The starting design was a 69-residue minibinder that laid two helices against a DUF4259 domain-containing protein from Aquabacterium sp. A7-Y. Every structure and effect described here came from computed predictions of the interface, not from measurement.

Target sequence: MLQPSEDLEMGCWAIDSFGNDDAADWIAELTEQDDWTPVDQALTTVVETIEYVEAPEAAEGLAAAEVVAAALGRPGPAATANPALVKWLDRTQPRPSRQQVETAAKAVARVLAEDSELRELWAETSDFDAWRTDVEGLLARLNV

Starting binder sequence: SIEEELEELRKRIERRKGAIVERRRKLLEAIENGESPKVIRKAASRLGWAIFFYGYALDAYEKVLAEAQ

Here is the predicted structure of the unmutated complex.
């Protein structure tokens, strides 16, 4: 290794659902069009993964769930601070169905459960409790 | 103990390094095979996650070592 660990923020830079390249790329793609389909696809991918959810899919799933929460009027801080997403929500005025909200909650729960790479990676760090609290907060916003 | 914490972190660093090597190989393979942009970006993503947590483990090791001074 040739440089200090604090400079190794490639791919991820924060614990929140938007603090990584997968989420950022996914949000950029979502906001360049008006269709809800990318949200449903990201959530379904996580929910339907039985054996092991890998970090990229988990990151997209959490970002998609944050979009659902924001559409319900319960955005997290990262969603509020994302201008493209705010503009997209204002433009599209989405109204998630009951089933879409349920799928989002299931996806978030799946990321928090066993056999989740994202959970396993954060669990090895001193930031695990902060990460888990953030994701549990998202789940709570979906179930209100 | 400090020694036990450092040994655990060394093992974690080695696991993360191994993940980097494997994910780099997969990314290069996807490029060589002419996979779609989406497939290549996902392989790069998997490598990026490995790199981030490798860096986290190095930072944790350095921090524990500094506290022992």
């Amino acid at each position: 290794m040739l440089q200090p660990s604090e400079d190794l923020e490639m791919g991820c830079w924060a614990i929140d659902s938007f603090g990584n390249d997968d989420a950022a790329d996914w949000i950029a793609e979502l906001t360049e069009q008006d269709d809800w389909t990318p949200v449903d696809q990201a959530l379904t991918t996580v929910v339907e993964t039985i054996e092991y959810v890998e970090a990229p899919e988990a990151a997209e799933g959490l970002a998609a769930a944050e979009v659902v929460a924001a559409a319900l009027g319960r955005p997290g801080p990262a969603a509020t601070a994302n201008p493209a997403l705010v503009k997209w929500l204002d433009r599209t005025q989405p109204r998630p169905s009951r089933q879409q909200v349920e799928t989002a909650a299931k996806a978030v729960a799946r990321v928090l459960a066993e056999d989740s790479e994202l959970r396993e990676l954060w669990a090895e760090t001193s930031d695990f409790d902060a990460w888990r609290t953030d994701v549990e907060g998202l789940l709570a916003r979906l179930n209100v | 103990s400090i020694e036990e914490e450092l040994e655990e972190l060394r093992k974690r660093i080695e696991r993360r390094k191994g993940a980097i090597v494997e994910r780099r190989r997969k990314l290069l393979e996807a490029i060589e095979n002419g996979e779609s942009p989406k497939v290549i970006r996902k392989a790069a993503s998997r490598l990026g996650w490995a790199i981030f947590f490798y860096g986290y483990a190095l930072d944790a090791y350095e921090k524990v070592l500094a506290e022992a001074q």

The binder's second helix supplied an aromatic core. Its Trp49 lay among target Cys12, Asn20, Ala55, Pro56 and Leu118 and hydrogen-bonded to target Asp22. Binder Phe52, Phe53 and Tyr56 continued the row along the target stretch from Leu121 to Asp127. Around this core, binder Lys42 and Arg46 faced target Glu54, Glu57 and Glu60, while arginines on the first helix paired with target Glu117 and Glu124. Each mutant was compared with its parent, the best binder design up to that point.

The first mutant had methionine in place of Phe53, whose ring rested against target Leu121, Trp122 and Thr125. Predicted binding was greatly reduced. No reliable bound arrangement emerged, but the result suggested that a flexible hydrophobic chain could not stand in for the ring.

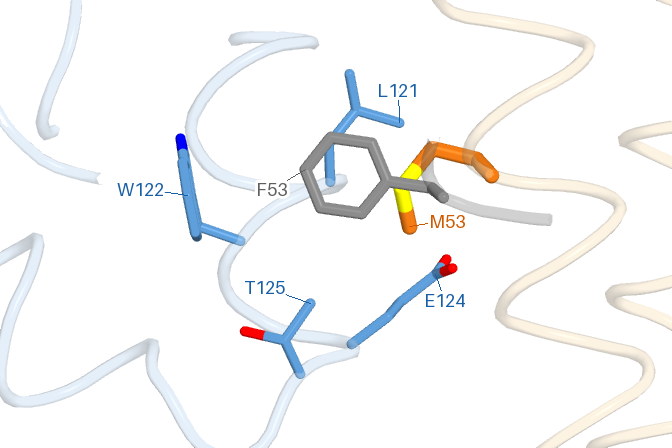
Methionine in place of Phe53 near target Leu121, Trp122 and Thr125, with the old side chain gray, the new one orange and target residues blue. Throughout, dashed lines are the polar contacts of just the one model drawn; the discussion ignores those that don't recur across predictions.

Asparagine in place of Phe53 altered the same contact with target Leu121, Trp122 and Thr125. It was expected to hurt badly. The binder shifted and Asn53 reached only target Leu121, probably being too small and polar to cover the patch.

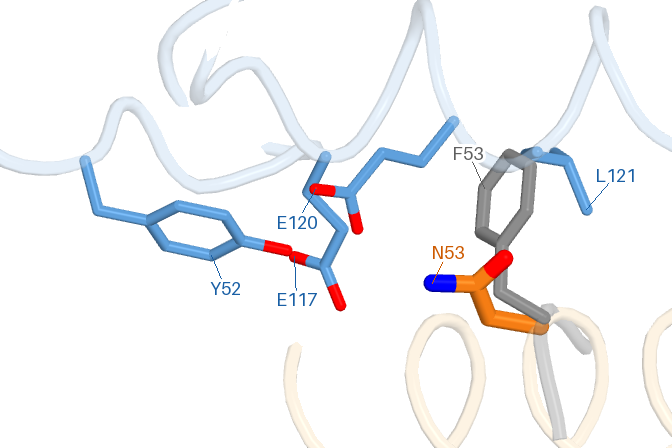
Asparagine in place of Phe53 near target Glu117, Glu120 and Leu121, with the old binder laid onto the new pose.

Next came proline in place of Ser45, which hydrogen-bonded to target Asp22 and touched target Pro56. Predicted binding fell steeply, and the binder could not be placed with confidence. Proline lacks the hydroxyl and tends to disrupt helices, and either could have been responsible.

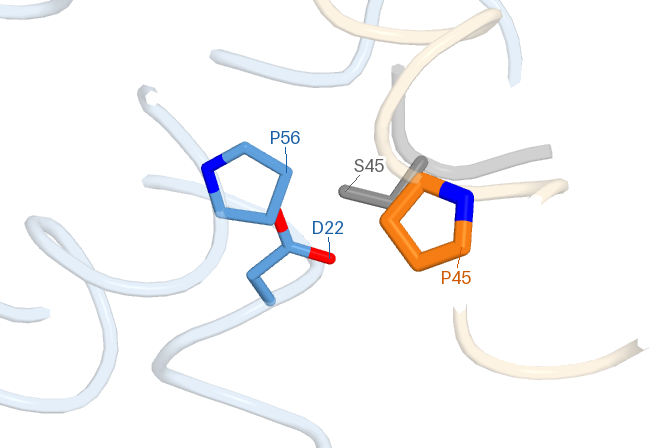
Proline in place of Ser45, beside target Asp22 and Pro56.

One mutant combined asparagine in place of Gly55 with valine in place of Leu58, second-helix positions without lasting target contact. Predicted binding was improved, and it became the parent. Neither new residue engaged the target, although target Glu124 switched its salt bridge from binder Arg12 to Arg16. The contacts did not clearly explain the gain or show which mutation mattered.

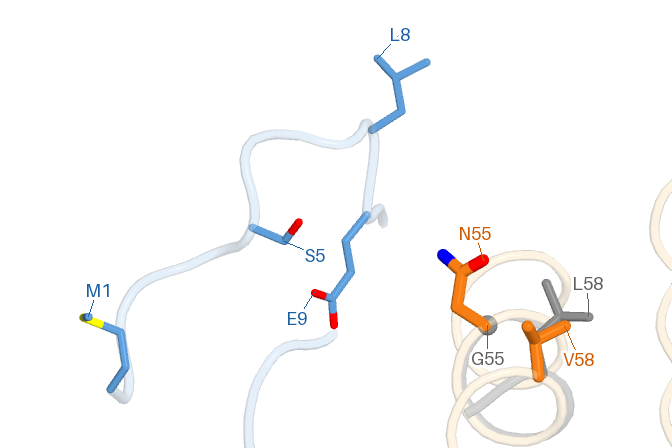
Asparagine in place of Gly55 and valine in place of Leu58, with target Met1, Ser5, Leu8 and Glu9.

Glutamate in place of Arg12 came with isoleucine in place of Phe52. The arginine had touched target Glu124 and bonded to its backbone, and the ring had met target Cys12 and Trp122. The pair was expected to hurt. In a shifted pose, Glu12 sat near the like-charged target Glu124 and Ile52 had no regular partner. Repulsion was a plausible cause, though the two mutations were not separated.

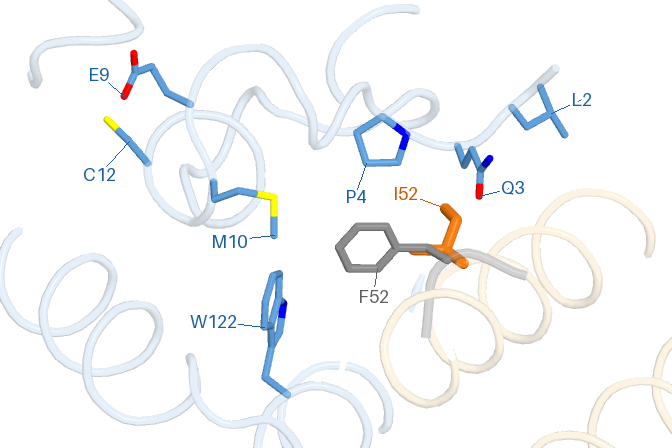
Isoleucine in place of Phe52, near target Met10, Cys12 and Trp122.

Isoleucine in place of Lys42 and tyrosine in place of Arg46 changed the partners of an acidic patch, where the lysine paired with target Glu60 and the arginine with target Glu54 and Glu57. Predicted binding was reduced. Ile42 lost contact, while Tyr46 hydrogen-bonded to target Glu54 and lay against target Pro56. Removing both positive charges probably left the patch poorly matched.

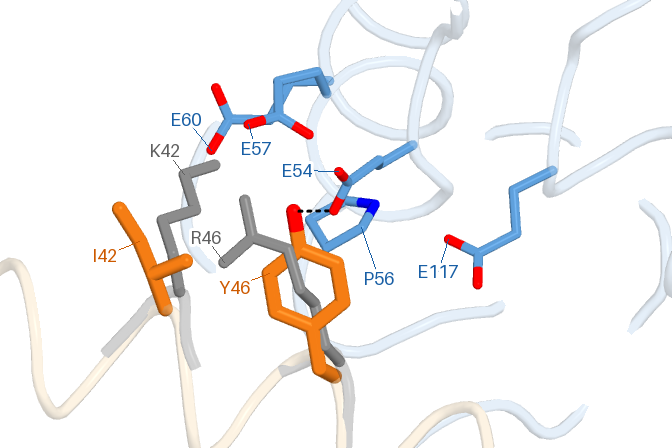
Tyrosine in place of Arg46 and isoleucine in place of Lys42, facing target Glu54, Pro56, Glu57 and Glu60.

Arginine in place of Lys42, the partner of target Glu60, left predicted binding essentially unchanged and was not kept. Arg42 preserved that salt bridge and also reached target Glu57 and Pro56, so additional contacts did not by themselves make a better design.

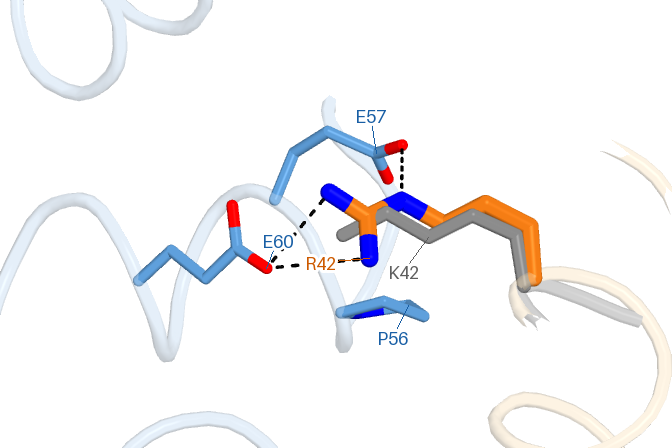
Arginine in place of Lys42, with target Pro56, Glu57 and Glu60.

Leucine in place of Arg12 changed a residue that leaned on target Glu124 and bonded to its backbone. This was expected to help, and the mutant became the parent. Leu12 still touched target Glu124, and binder Arg23 gained a salt bridge to target Glu54. A less flexible, helix-favoring side chain may have provided the useful packing without needing the hydrogen bond.

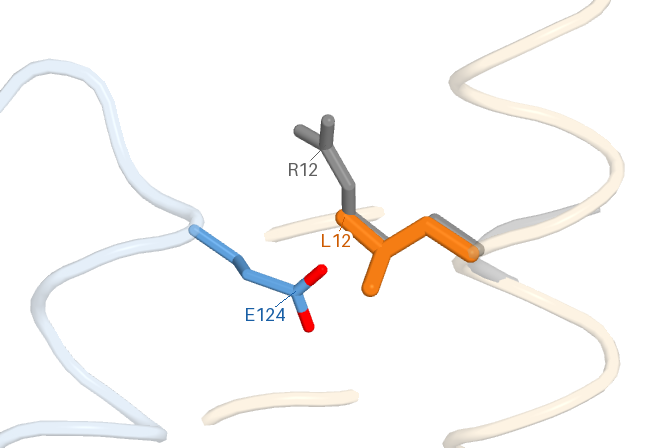
Leucine in place of Arg12, beside target Glu124.

With glutamate in place of Arg16, which formed a salt bridge to target Glu124, predicted binding was reduced. Glu16 only grazed target Leu121, and salt bridges elsewhere rearranged. Losing the positive partner for target Glu124 was the likely cost.

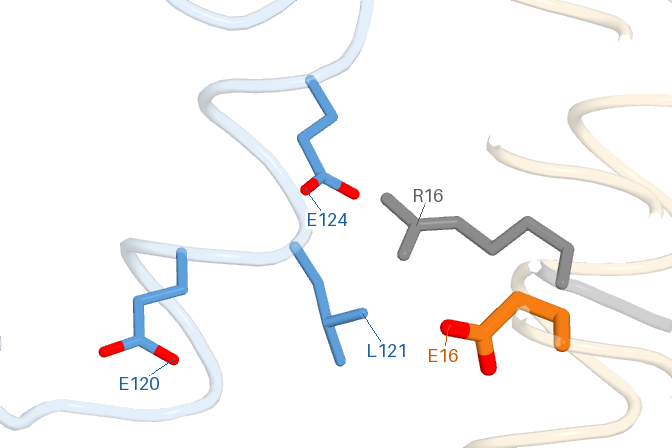
Glutamate in place of Arg16, near target Glu120, Leu121 and Glu124.

Another mutant carried glycine in place of Lys42, which paired with target Glu60, and tryptophan in place of Phe53, which covered target Leu121, Trp122 and Thr125. Predicted binding dropped sharply. Gly42 made no lasting contact, and Trp53 gave up target Thr125 while hydrogen-bonding to target Glu117. The lost charge, a loosened helix or the bulkier ring could each have contributed.

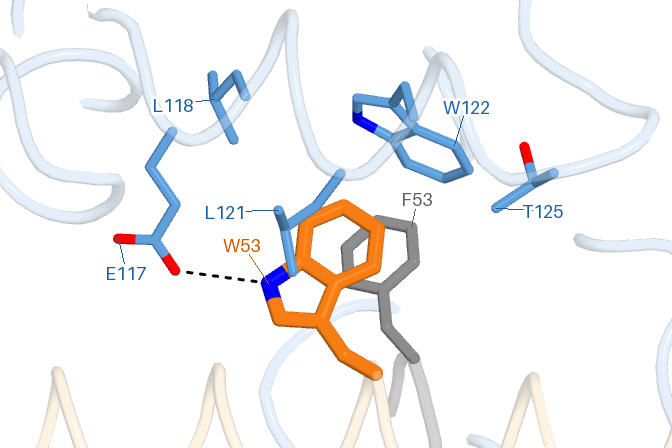
Tryptophan in place of Phe53, among target Glu117, Leu121, Trp122 and Thr125.

Asparagine in place of Arg41 replaced a side chain that merely brushed target Glu29. Predicted binding was about the same, and the parent stayed. Asn41 had no consistent partner, suggesting that this peripheral contact counted for little.

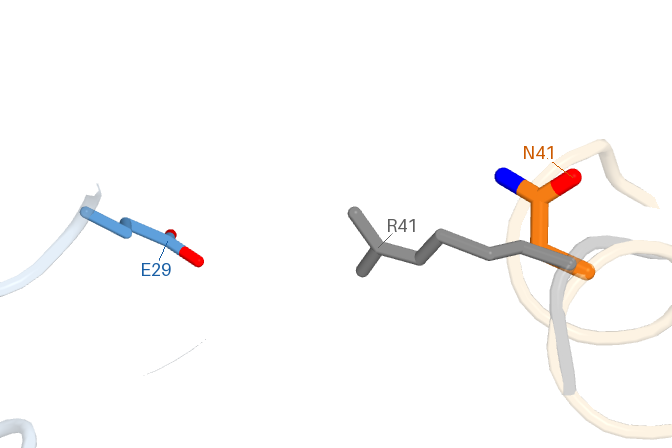
Asparagine in place of Arg41, with target Glu29.

Threonine in place of Arg16, a salt-bridge partner of target Glu124, was expected to hurt severely. Thr16 did not engage the target, and binder Arg23 lost its link to target Glu54. Threonine branches close to the backbone and suits helices poorly, which may have compounded the loss of charge.

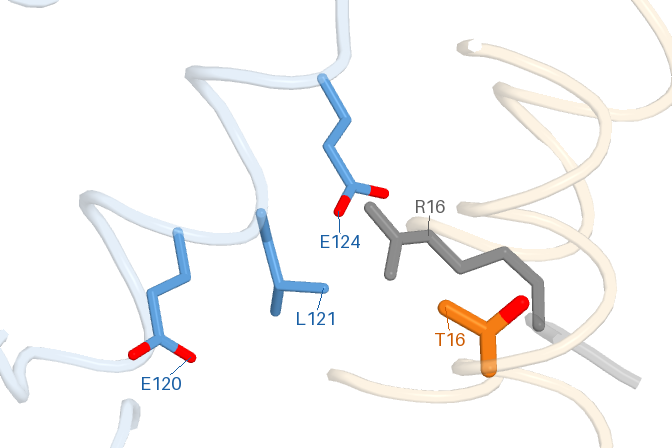
Threonine in place of Arg16, near target Glu120, Leu121 and Glu124.

Lysine in place of Ser45 was paired with isoleucine in place of Phe53. The serine had contacted target Asp22 and Pro56, and the ring the patch around target Trp122. Predicted binding was far weaker, with no dependable model of the complex. Crowding by lysine and loss of the flat ring were both possible causes.

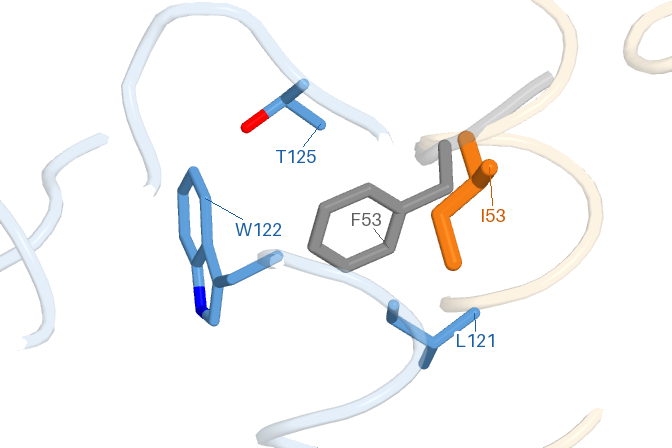
Isoleucine in place of Phe53 near target Leu121, Trp122 and Thr125, with the mutant laid onto the parent's pose.

Isoleucine in place of Arg16 put a hydrocarbon where the arginine had paired with target Glu124. The result was a large reduction in predicted binding. Ile16 found no stable contact, and distant salt bridges were reshuffled. Like threonine, it fared worse than glutamate, hinting that branching near the backbone mattered as well as charge.

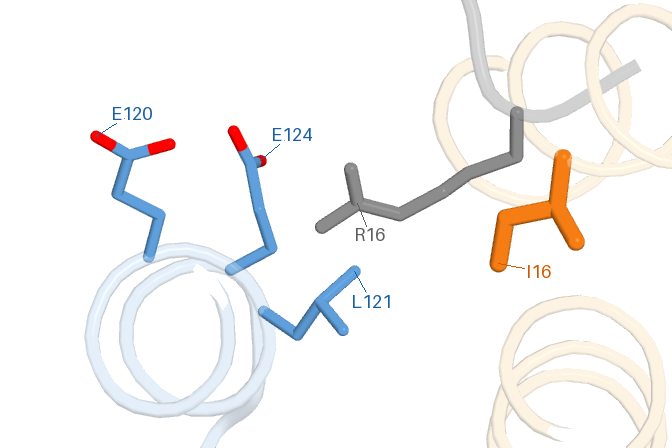
Isoleucine in place of Arg16, with target Glu120, Leu121 and Glu124.

Lysine in place of Phe52 exchanged the ring that met target Cys12 and Trp122. Predicted binding was effectively unchanged, and the phenylalanine was retained. Lys52 lay against target Trp13 instead, while binder Trp49 adjusted its contacts. This position apparently did not require an aromatic ring.

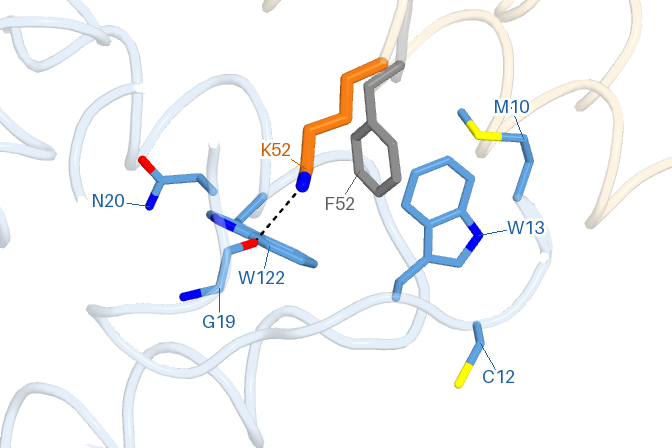
Lysine in place of Phe52, near target Cys12, Trp13 and Trp122.

Arginine in place of Leu12, which touched target Glu124, accompanied tryptophan in place of Phe53, on target Leu121, Trp122 and Thr125. Together they were expected to hurt greatly. Arg12 formed a salt bridge with target Glu124, but the pose moved, Trp53 traded target Trp122 for Trp13, and binder Trp49 lost its bond to target Asp22. The larger ring may have displaced the core, although the mutant also undid an earlier gain.

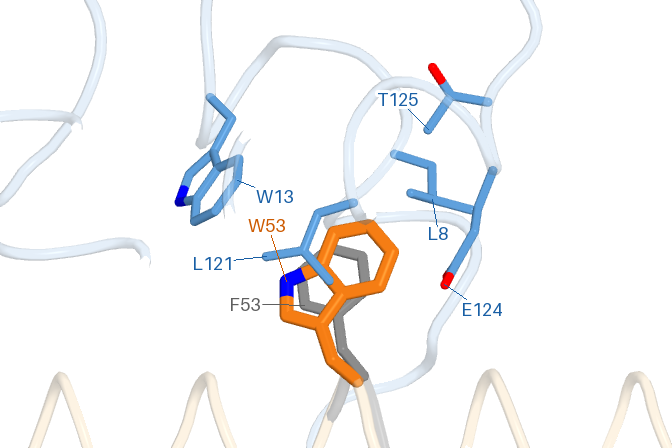
Tryptophan in place of Phe53 near target Trp13, Leu121 and Thr125, with the old binder laid onto the new pose.

Glutamine in place of Arg15 and glutamate in place of Lys42 changed the partners of target Glu124 and Glu60, respectively. Predicted binding was much reduced. Gln15 lost contact, Glu42 sat close to target Glu57, and binder Arg16 and Arg23 each lost a salt bridge. The shift toward negative charge probably clashed with this acidic surface.

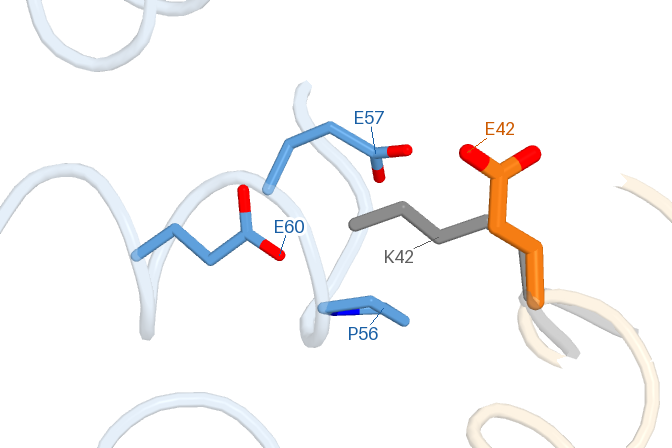
Glutamate in place of Lys42, facing target Pro56, Glu57 and Glu60.

Lysine in place of Arg46, which contacted target Glu54, Pro56 and Glu57, came with valine in place of Phe53, on the patch around target Trp122. This combination reduced predicted binding. Lys46 made salt bridges to target Glu54 and Glu117, whereas Val53 touched only target Leu121. Thinner hydrophobic coverage was a likely factor, though it was not isolated.

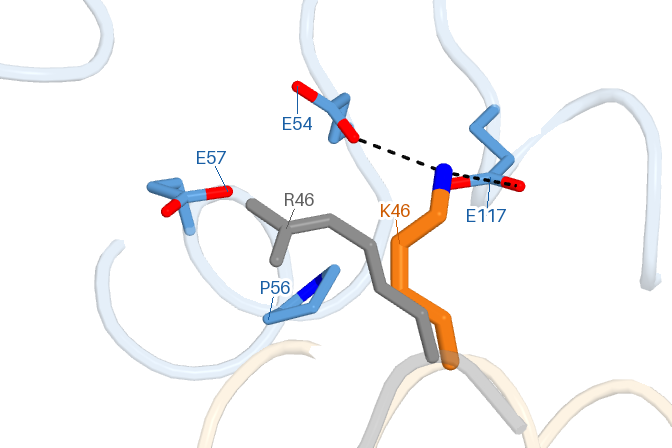
Lysine in place of Arg46, with target Glu54, Pro56, Glu57 and Glu117.

Arginine in place of Lys42 was combined with glutamine in place of Arg46. The lysine had paired with target Glu60, and the old arginine with target Glu54 and Glu57. Predicted binding was improved, and both mutations were kept. Arg42 took over the salt bridges to target Glu54 and Glu57, Gln46 hydrogen-bonded to target Glu54 and Glu117, and both touched target Pro56. Since Arg42 alone had been neutral in an earlier parent, the gain may have come from the glutamine or from the pairing.

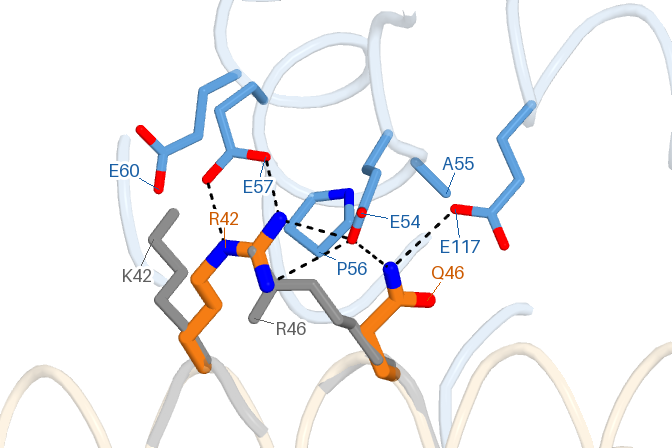
Glutamine in place of Arg46 and arginine in place of Lys42, facing target Glu54, Pro56, Glu57 and Glu117.

That mutant was the best design overall, carrying Leu12, Arg42, Gln46, Asn55 and Val58. Its interface was confidently modelled, and its predicted binding was far better than that of the starting design.

Final binder sequence: SIEEELEELRKLIERRKGAIVERRRKLLEAIENGESPKVIRRAASQLGWAIFFYNYAVDAYEKVLAEAQ

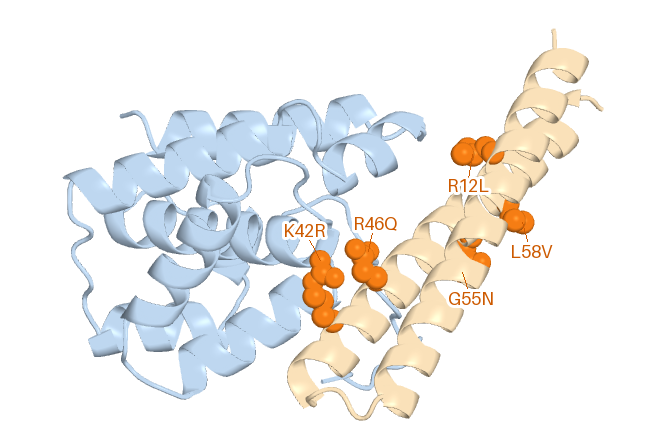
The final complex, with the target pale blue, the binder pale orange and side chains that differ from the start as orange spheres.

The predictions favored an aromatic core bordered by positive and polar side chains. Binder position 53 called for phenylalanine against target Leu121, Trp122 and Thr125, since every mutant that replaced it fared worse, though several carried a second mutation. Binder Trp49 and Tyr56 made extensive contacts but were never varied, and the small Ser45 shared target Asp22 with the tryptophan. Binder positions 41 and 52 were more forgiving.

Near target Glu124, the favored binder had leucine at position 12 and arginines at 15 and 16, with firmer evidence for the arginine at 16. Near target Glu54 and Glu57, arginine at binder position 42 with glutamine at 46 did best. The predictions argued against acidic residues facing either patch, losing the positive charge at both 42 and 46, branching near the backbone at 16, and proline at 45.